# Side-chain swaps in a nanobody against cytochrome b562

The target is soluble cytochrome b562 from Providencia.

Target sequence: MQKKSLPFLFTMGLALCTPPMMAETLSRDMKTLSGTLRTVEQSTDPVQLKDALNVMRAAAQKAQGKTPRKLRGYPQQSPEMQQYRHTYDRLIQQIDEALIYVEQGQIDDAKKVVNNLKITRDLAHKTYR

Starting nanobody, numbered sequentially along the chain: EVQLVESGGGVVQPGRSLRLSCAASGFLVGYYSMHWVRQAPGKGLEWIGNIFIQGLTNYNPSLKSLVTISRDDSTNTLYLQMNSLRAEDTAIYYCARAKRATIGDLGLIDSWGKGTLVTVSS

Predicted starting complex, target first:
């Protein structure tokens, strides 16, 4: 019989409430961002663009509400967590700008915004993955 | 504290050009949709145009050929270039920040400058 049962149960409870689940859930959001970005890069169909941008926006909002593994243990009002959320604010604003152009039928302008979206997403992925 | 301070207004003769500046503090102009709006004496607010965070611009169609909006992120400054000024361009010119990306929806403006007066007089 092993001596680890009591400290292990205490540690397991804390670990289940924190980094591994948060990191995995954030990874799903980032995967959704990547998939929808590929769709908006390849499509010229306004309906497909609008739908993909809306899914992308929802994934960005979900990612913004999470704590990346790199920032585990930081207070939610820390400068590091504020910068994390600000990165997603910027991404969400870019998505909203693209949606405006799609709604107006200005697909070329929407595609210019999509190019800048990729840069912002790549930075967020590299910094917080 | 968010502040927007316009400058460069004054009296100018018709047909001349004028560049207005808007110095921002408390936030970065490259992170928001930034707007120019004017109010002629006795009139309502008239949206002039905006610049989106990626640098694309949109203009009031009635003013599009006469104005250019630009932004210098290194100095945190927004600009309005106005050309071929007319008497009807006499107005208080406001710099504004939108809380969310928009084209011309003034209800989304969350910060205003105090304005700079431009008088076009012959």
């Amino acid at each position: 019989m092993q001596k680890k049962s009591l400290p292990f149960l205490f540690t397991m409870g804390l670990a289940l409430c924190t980094p591994p689940m948060m990191a995995e859930t954030l990874s799903r959001d980032m995967k959704t961002l990547s998939g929808t970005l590929r769709t908006v890069e390849q499509s010229t169909d306004p309906v497909q663009l609008k739908d993909a941008l809306n899914v992308m926006r929802a994934a960005a909002q979900k990612a913004q509400g999470k704590t990346p593994r790199k920032l585990r243990g930081y207070p939610q009002q820390s400068p590091e967590m504020q910068q994390y959320r600000h990165t997603y604010d910027r991404l969400i604003q870019q998505i909203d700008e693209a949606l405006i152009y799609v709604e107006q039928g200005q697909i070329d302008d929407a595609k210019k915004v999509v190019n800048n979206l990729k840069i912002t997403r790549d930075l967020a992925h590299k910094t917080y993955r | 504290e968010v502040q927007l301070v316009e400058s460069g207004g004054g009296v100018v003769q018709p047909g001349r050009s004028l560049r207005l500046s808007c110095a921002a503090s408390g936030f970065l102009v490259g992170y928001y949709s930034m707007h120019w709006v004017r109010q002629a004496p006795g009139k309502g607010l008239e949206w002039i145009g905006n610049i989106f965070i990626q640098g694309l611009t949109n203009y009031n169609p009635s003013l599009k050929s006469l104005v250019t909006i630009s932004r210098d992120d290194s100095t945190n400054t927004l600009y309005l270039q106005m050309n071929s000024l007319r008497a009807e361009d006499t107005a208080i010119y406001y710099c504004a920040r939108a809380k969310r990306a928009t084209i011309g929806d003034l209800g989304l403006i969350d910060s205003w400058g105090k304005g700079t007066l431009v008088t076009v007089s012959s």

All structures and outcomes described here are computed predictions, not laboratory measurements.

## Candidate 1

The starting nanobody, our first incumbent, receives arginine in place of Phe52 and leucine in place of Gln54, both in CDR2. Phe52 rests against target Glu97 and Tyr101; Gln54 hydrogen-bonds to target Glu97 and touches Val113 and Asn116. The candidate is predicted to bind much more weakly. No reliable pose emerges, so lost aromatic packing is only a possible cause.

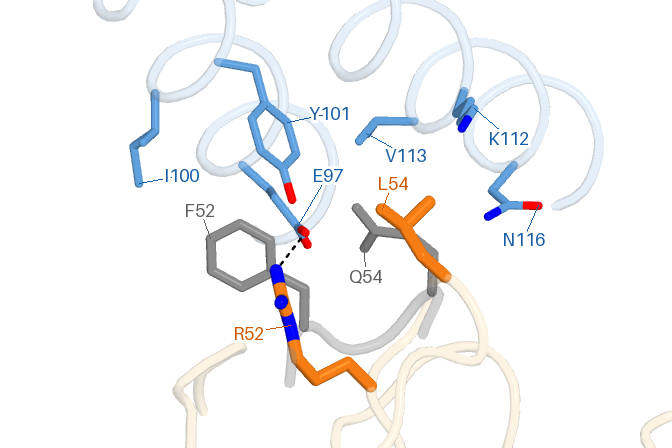
Arg52 and Leu54 near target Glu97, Tyr101 and Val113, with old side chains gray, new ones orange and target residues blue. These views use one predicted model apiece and draw its polar contacts as dashes; some don't hold up in repeat predictions, and the text doesn't count them.

## Candidate 2

CDR1 takes glutamate in place of Tyr31, which lies against target His86 and Arg90, and lysine in place of Ser33, which grazes target Gln93. These swaps are expected to hurt badly. The binder cannot be placed with confidence, perhaps because a ring is lost or lysine crowds the interface.

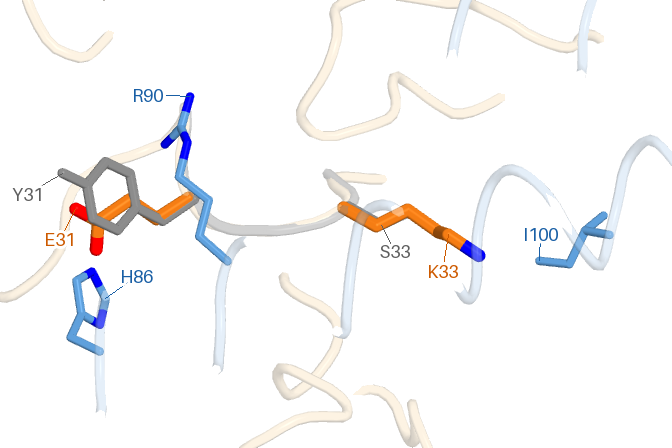
Glu31 and Lys33, overlaid on the incumbent's pose, with target His86 and Arg90.

## Candidate 3

This candidate has leucine in place of Ile53 and, in CDR3, isoleucine in place of Arg100. Ile53 touches target Gln94 and hydrogen-bonds through its backbone to Glu97; Arg100 forms a salt bridge with target Asp96, near the like-charged Arg57. Much weaker binding is predicted. The pose is uncertain, but isoleucine cannot keep the salt bridge.

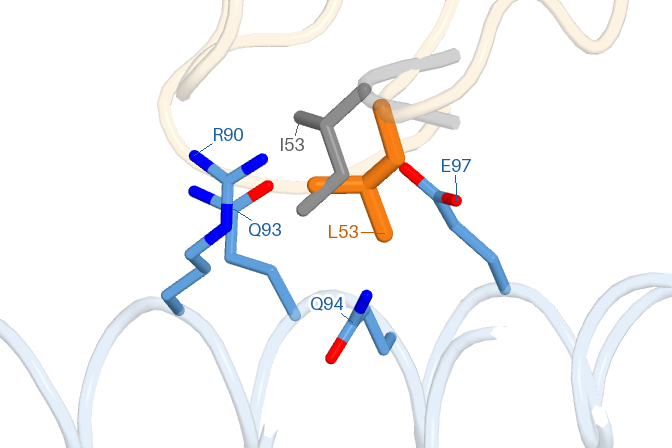
Leu53, overlaid on the incumbent's pose, with target Gln94 and Glu97.

## Candidate 4

Leucine in place of Ile53 returns, now with phenylalanine in place of Tyr32, a CDR1 residue that brushes target Gln93. The pair is expected to hurt. Without a dependable pose, the altered branching at 53 and the missing hydroxyl at 32 both remain suspects.

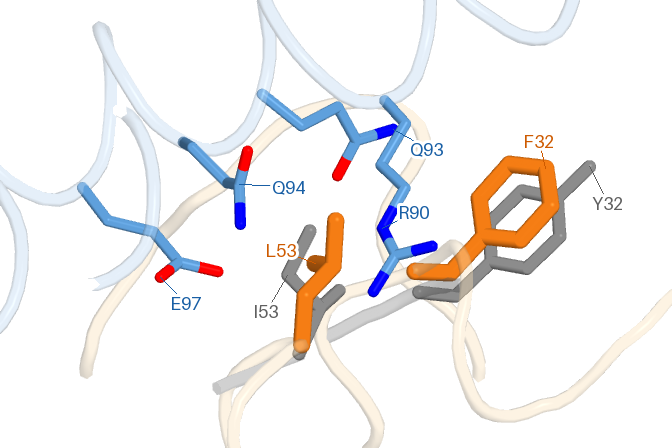
Leu53 and Phe32 near target Gln93, Gln94 and Glu97.

## Candidate 5

The binder gets glutamine in place of Gly30, which skims target Arg90, and tyrosine in place of Arg100, the partner of target Asp96. It is predicted to bind more weakly. Its contacts are unresolved, though losing the charge pair plausibly contributes.

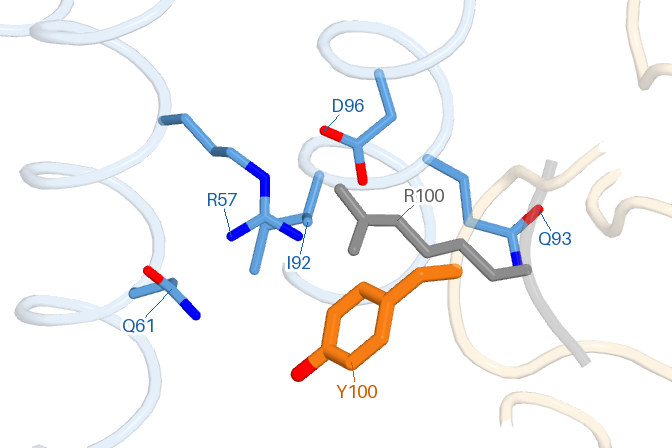
Tyr100 with target Arg57, Ile92 and Asp96.

## Candidate 6

The swaps are phenylalanine in place of Tyr31, beside target His86 and Arg90, and proline in place of Gln54, which bonds to target Glu97. They are expected to hurt severely. No convincing complex forms in the model; proline may distort CDR2 by restricting its backbone.

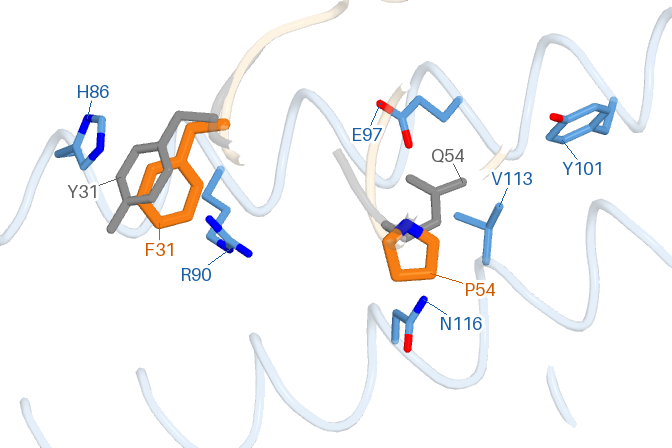
Pro54 and Phe31, overlaid on the incumbent's pose, with target His86, Arg90 and Glu97.

## Candidate 7

Next come aspartate in place of Tyr32, at the edge of target Gln93, and phenylalanine in place of Ala101, a CDR3 residue nestled against target Asp96 and Glu97. Predicted binding is far weaker. There is no trustworthy pose, and a ring may simply not fit where the methyl group sits.

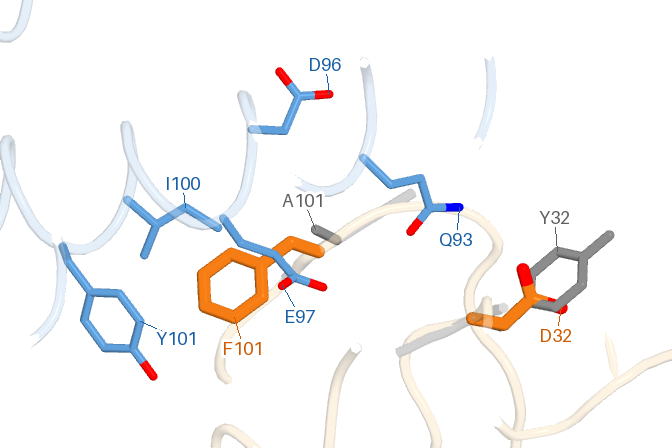
Phe101 and Asp32, overlaid on the incumbent's pose, with target Gln93, Asp96 and Glu97.

## Candidate 8

This candidate combines phenylalanine in place of Tyr31, against target His86 and Arg90, with leucine in place of Gln54, against target Glu97, Val113 and Asn116. It is predicted to bind about as well as the incumbent, which stays.

Phe31 keeps both contacts, suggesting that the hydroxyl is dispensable. Leu54 loses the hydrogen bond but meets target Gln94, Val113 and Asn116. By comparison, proline is the likely problem in candidate 6, and Arg52 in candidate 1.

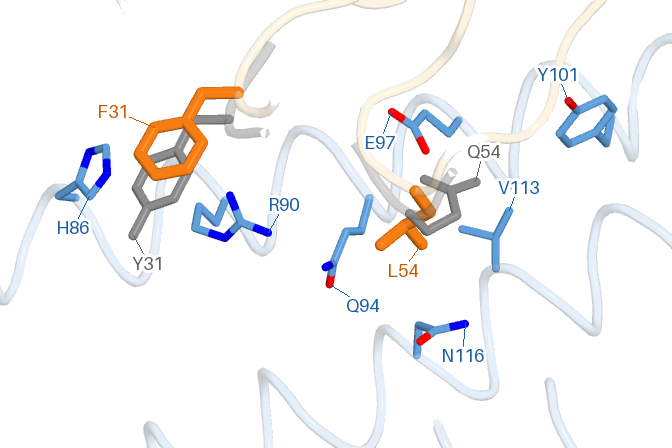
Leu54 and Phe31 with target His86, Arg90, Val113 and Asn116.

## Candidate 9

CDR2 takes histidine in place of Phe52 and tyrosine in place of Gln54, replacing two neighbors of target Glu97. A large loss of affinity is expected. The binder finds no settled position; histidine may be too polar for the surface at target Tyr101, or tyrosine too bulky.

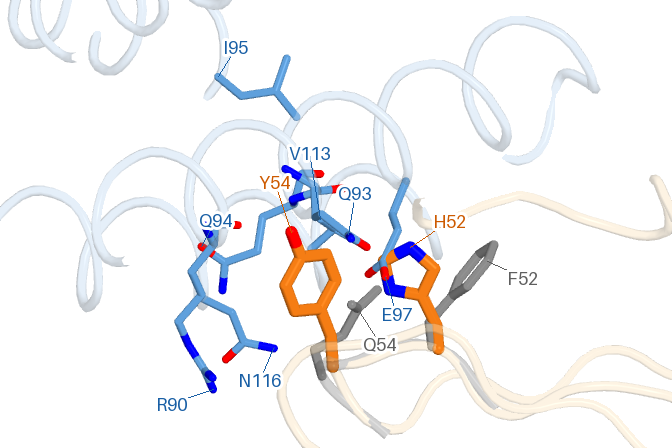
Tyr54 and His52, overlaid on the incumbent's pose, with target Gln94, Glu97 and Val113.

## Candidate 10

Here the binder has glycine in place of Gln54, which reaches target Glu97, Val113 and Asn116, and leucine in place of Ala101, against target Asp96 and Glu97. This is expected to hurt greatly. No pose is reliable, but crowding at 101 would agree with candidate 7.

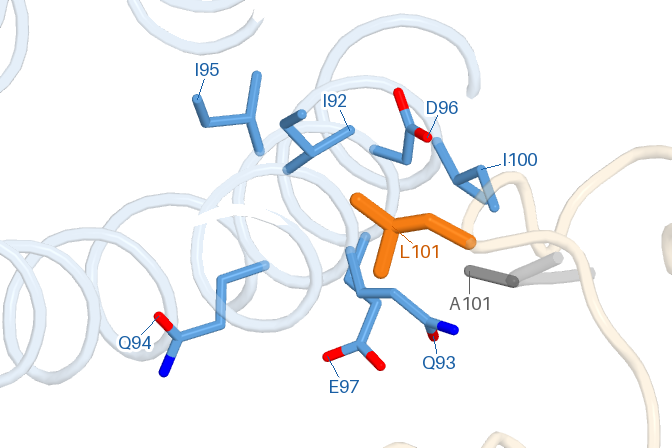
Leu101, overlaid on the incumbent's pose, with target Asp96, Glu97 and Ile100.

## Candidate 11

CDR2 receives valine in place of Ile53, which contacts target Gln94 and Glu97, and histidine in place of Asn58, which touches and hydrogen-bonds to target Tyr101. The candidate is predicted to bind much more tightly and becomes the incumbent.

Val53 keeps the backbone bond and fits against target Arg90, Gln94 and Glu97, while His58 preserves both interactions with target Tyr101. Binder Tyr32 gains a hydrogen bond to target Asp89 and packing against Asp89 and Gln93, although binder Leu56 leaves target Lys112. A shorter side chain may seat the loops better, and histidine may offer a broader face, but neither swap is tested alone.

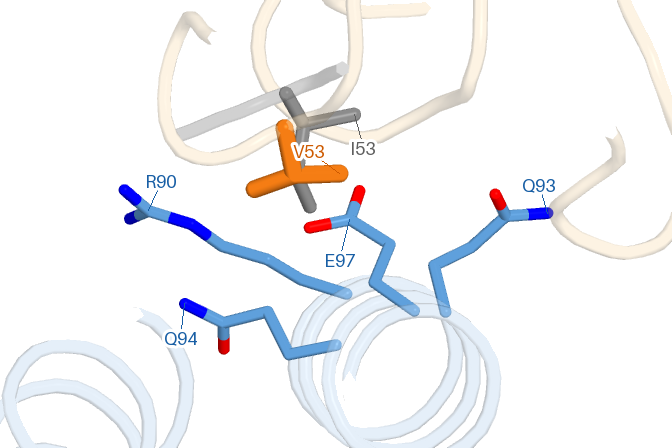
Val53 with target Arg90, Gln94 and Glu97.

## Candidate 12

CDR3 takes alanine in place of Lys99, whose backbone bonds to target Gln93, and asparagine in place of Arg100, which pairs with target Asp96. The swaps are expected to hurt substantially. Ala99 retains the backbone bond, whereas Asn100 hardly reaches the target, pointing to the lost salt bridge.

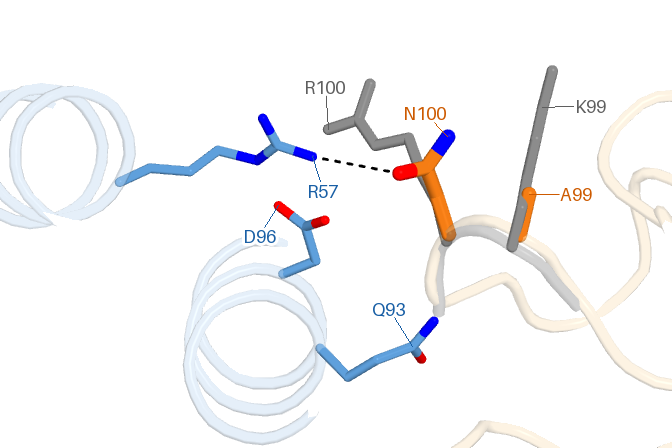
Asn100 and Ala99 with target Arg57, Gln93 and Asp96.

## Candidate 13

The swaps are proline in place of Leu28, a CDR1 residue without steady target contact, and serine in place of Val53, which lies against target Arg90, Gln94 and Glu97. They are expected to help, and both carry forward.

Ser53 keeps only the backbone bond to target Glu97. Pro28 now leans on target His86, which also gains hydrogen bonds with binder Tyr32 and the backbone of binder Gly26. Proline may hold CDR1 in a favorable shape.

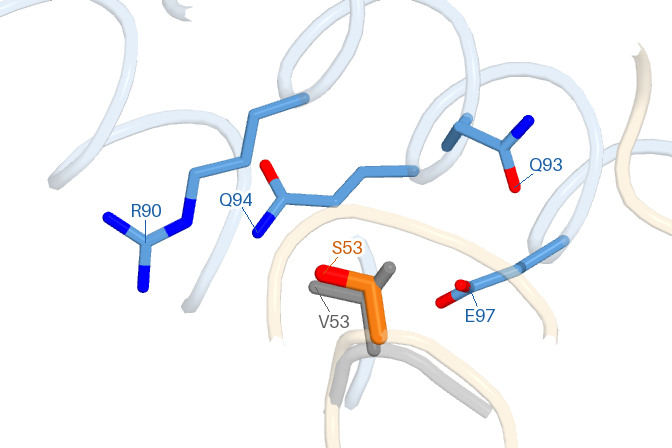
Ser53 with target Arg90, Gln94 and Glu97.

## Candidate 14

This candidate carries isoleucine in place of His58, the partner of target Tyr101, and lysine in place of Ala101, beside target Asp96 and Glu97. It is predicted to bind far more weakly and has no clear pose. Isoleucine's side chain cannot hydrogen-bond, and lysine may be too large despite its complementary charge.

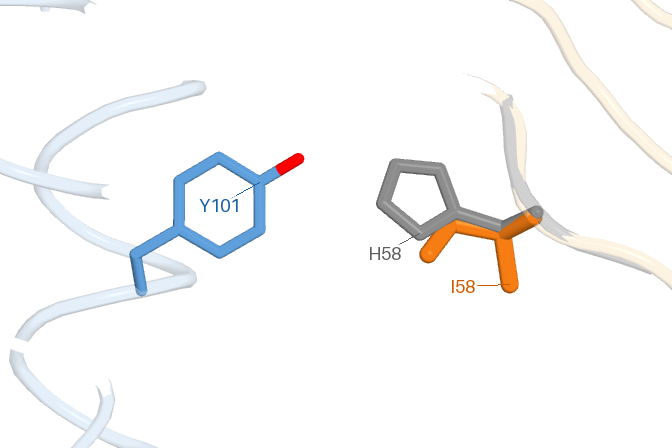
Ile58, overlaid on the incumbent's pose, with target Tyr101.

## Candidate 15

The binder receives glutamine in place of Tyr31, against target His86 and Arg90, and asparagine in place of Phe52, now against target Glu97, Ile100 and Tyr101. The expected harm is large. Placement is uncertain, but two amides probably cannot replace the broad packing of two rings.

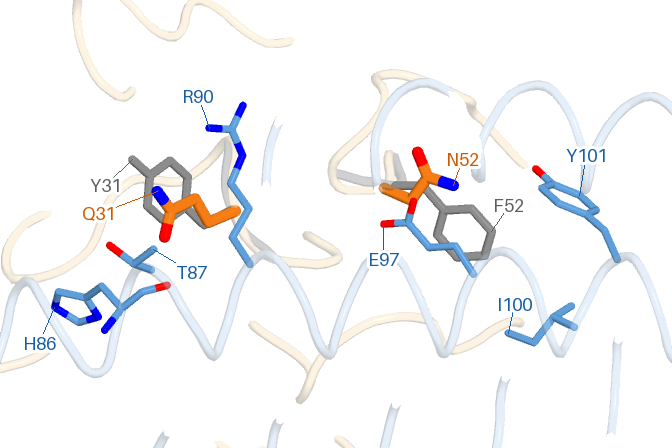
Asn52 and Gln31, overlaid on the incumbent's pose, with target His86, Arg90 and Tyr101.

## Candidate 16

Tryptophan in place of Tyr31, which covers target His86 and Arg90, accompanies tyrosine in place of Arg100, the bridge to target Asp96. Weaker binding is predicted.

Trp31 keeps its neighbors, while Tyr100 trades the salt bridge for contact with target Ile92. Binder Gly26, Pro28 and Tyr32 lose their links to target His86. These losses apparently outweigh new hydrogen bonds from binder Ser53 and Gln54 to target Glu97 and Tyr101, respectively.

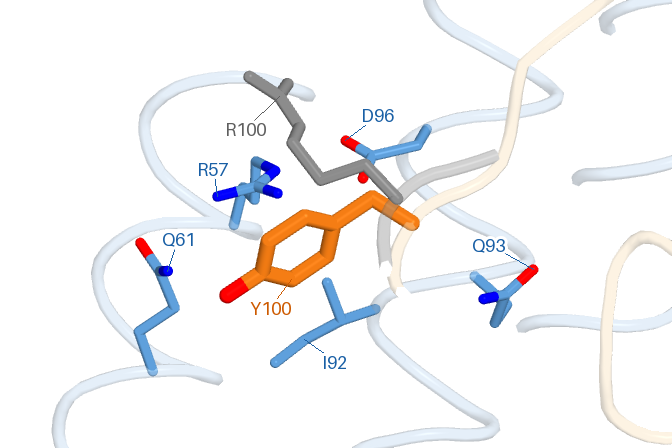
Tyr100 with target Arg57, Ile92 and Asp96.

## Candidate 17

Threonine in place of Ser53 and valine in place of Lys99 alter residues whose backbones bond to target Glu97 and Gln93, respectively. Predicted binding is essentially unchanged, and the incumbent stays.

Both bonds survive. Thr53 adds packing and a hydrogen bond to target Glu97, and binder Ala101 adds a backbone bond to target Gln93; why these bring no gain is unclear. The lysine side chain appears dispensable.

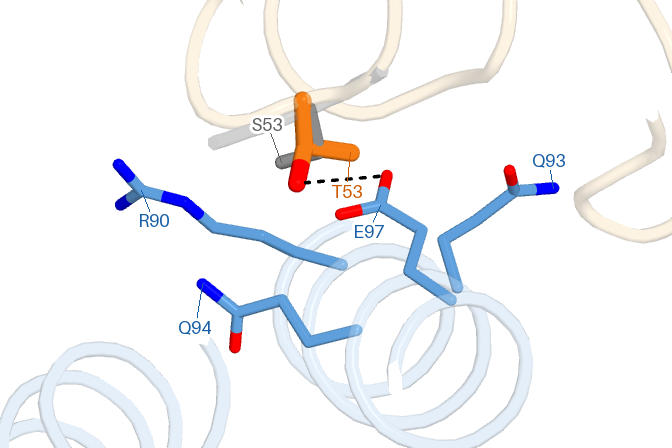
Thr53 with target Gln93, Gln94 and Glu97.

## Candidate 18

CDR2 takes serine in place of Gln54, which now touches only target Val113 and Asn116, and glycine in place of Leu56, which rests on target Tyr101. The candidate is predicted to bind more tightly and becomes the incumbent.

Ser54 keeps that packing and hydrogen-bonds to target Glu97 through both backbone and side chain, while Gly56 scarcely meets target Tyr101. Serine's short reach may suit the carboxylate, and glycine may ease the turn.

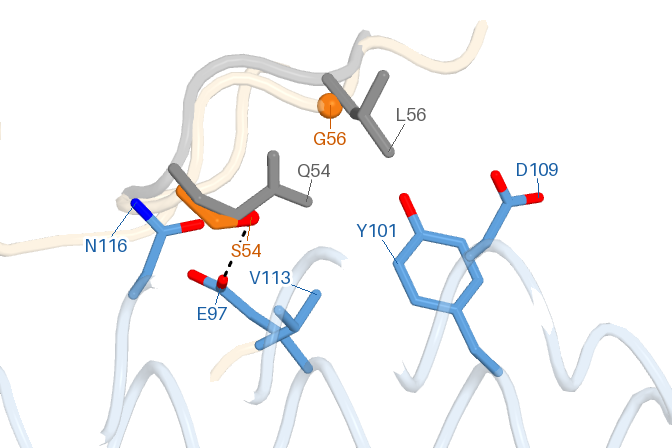
Ser54 and Gly56 with target Glu97, Tyr101, Val113 and Asn116.

## What the target wants

Candidate 18 is the best design overall, predicted to bind much more tightly than the start. It carries Pro28, Ser53, Ser54, Gly56 and His58.

Final sequence: EVQLVESGGGVVQPGRSLRLSCAASGFPVGYYSMHWVRQAPGKGLEWIGNIFSSGGTHYNPSLKSLVTISRDDSTNTLYLQMNSLRAEDTAIYYCARAKRATIGDLGLIDSWGKGTLVTVSS

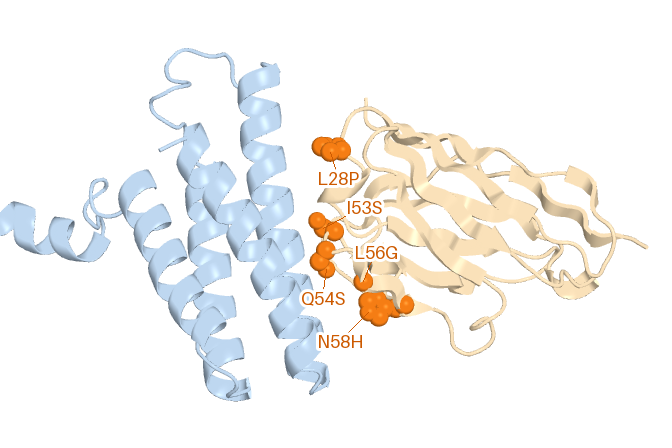
The final complex, with the target pale blue, the binder pale orange and side chains that differ from the start as orange spheres.

On this helical face, the predictions favor aromatic binder residues at 31, against target His86 and Arg90, and at 52, where phenylalanine covers target Glu97, Ile100 and Tyr101. They favor small residues at 53 and 54 that hydrogen-bond to target Glu97, histidine at 58 for target Tyr101, and arginine at 100 for target Asp96. Binder Pro28 and Tyr32 engage target His86, with Tyr32 also bonding to target Asp89. Binder backbone at 33, 98 and 99 holds target Gln93, and binder Ile103 meets target Ile100.

The predictions disfavor proline at binder position 54, bulk at 101, polar replacements for Phe52 and removal of Arg100. Because every candidate contains two swaps, most of these single-position preferences remain inferences.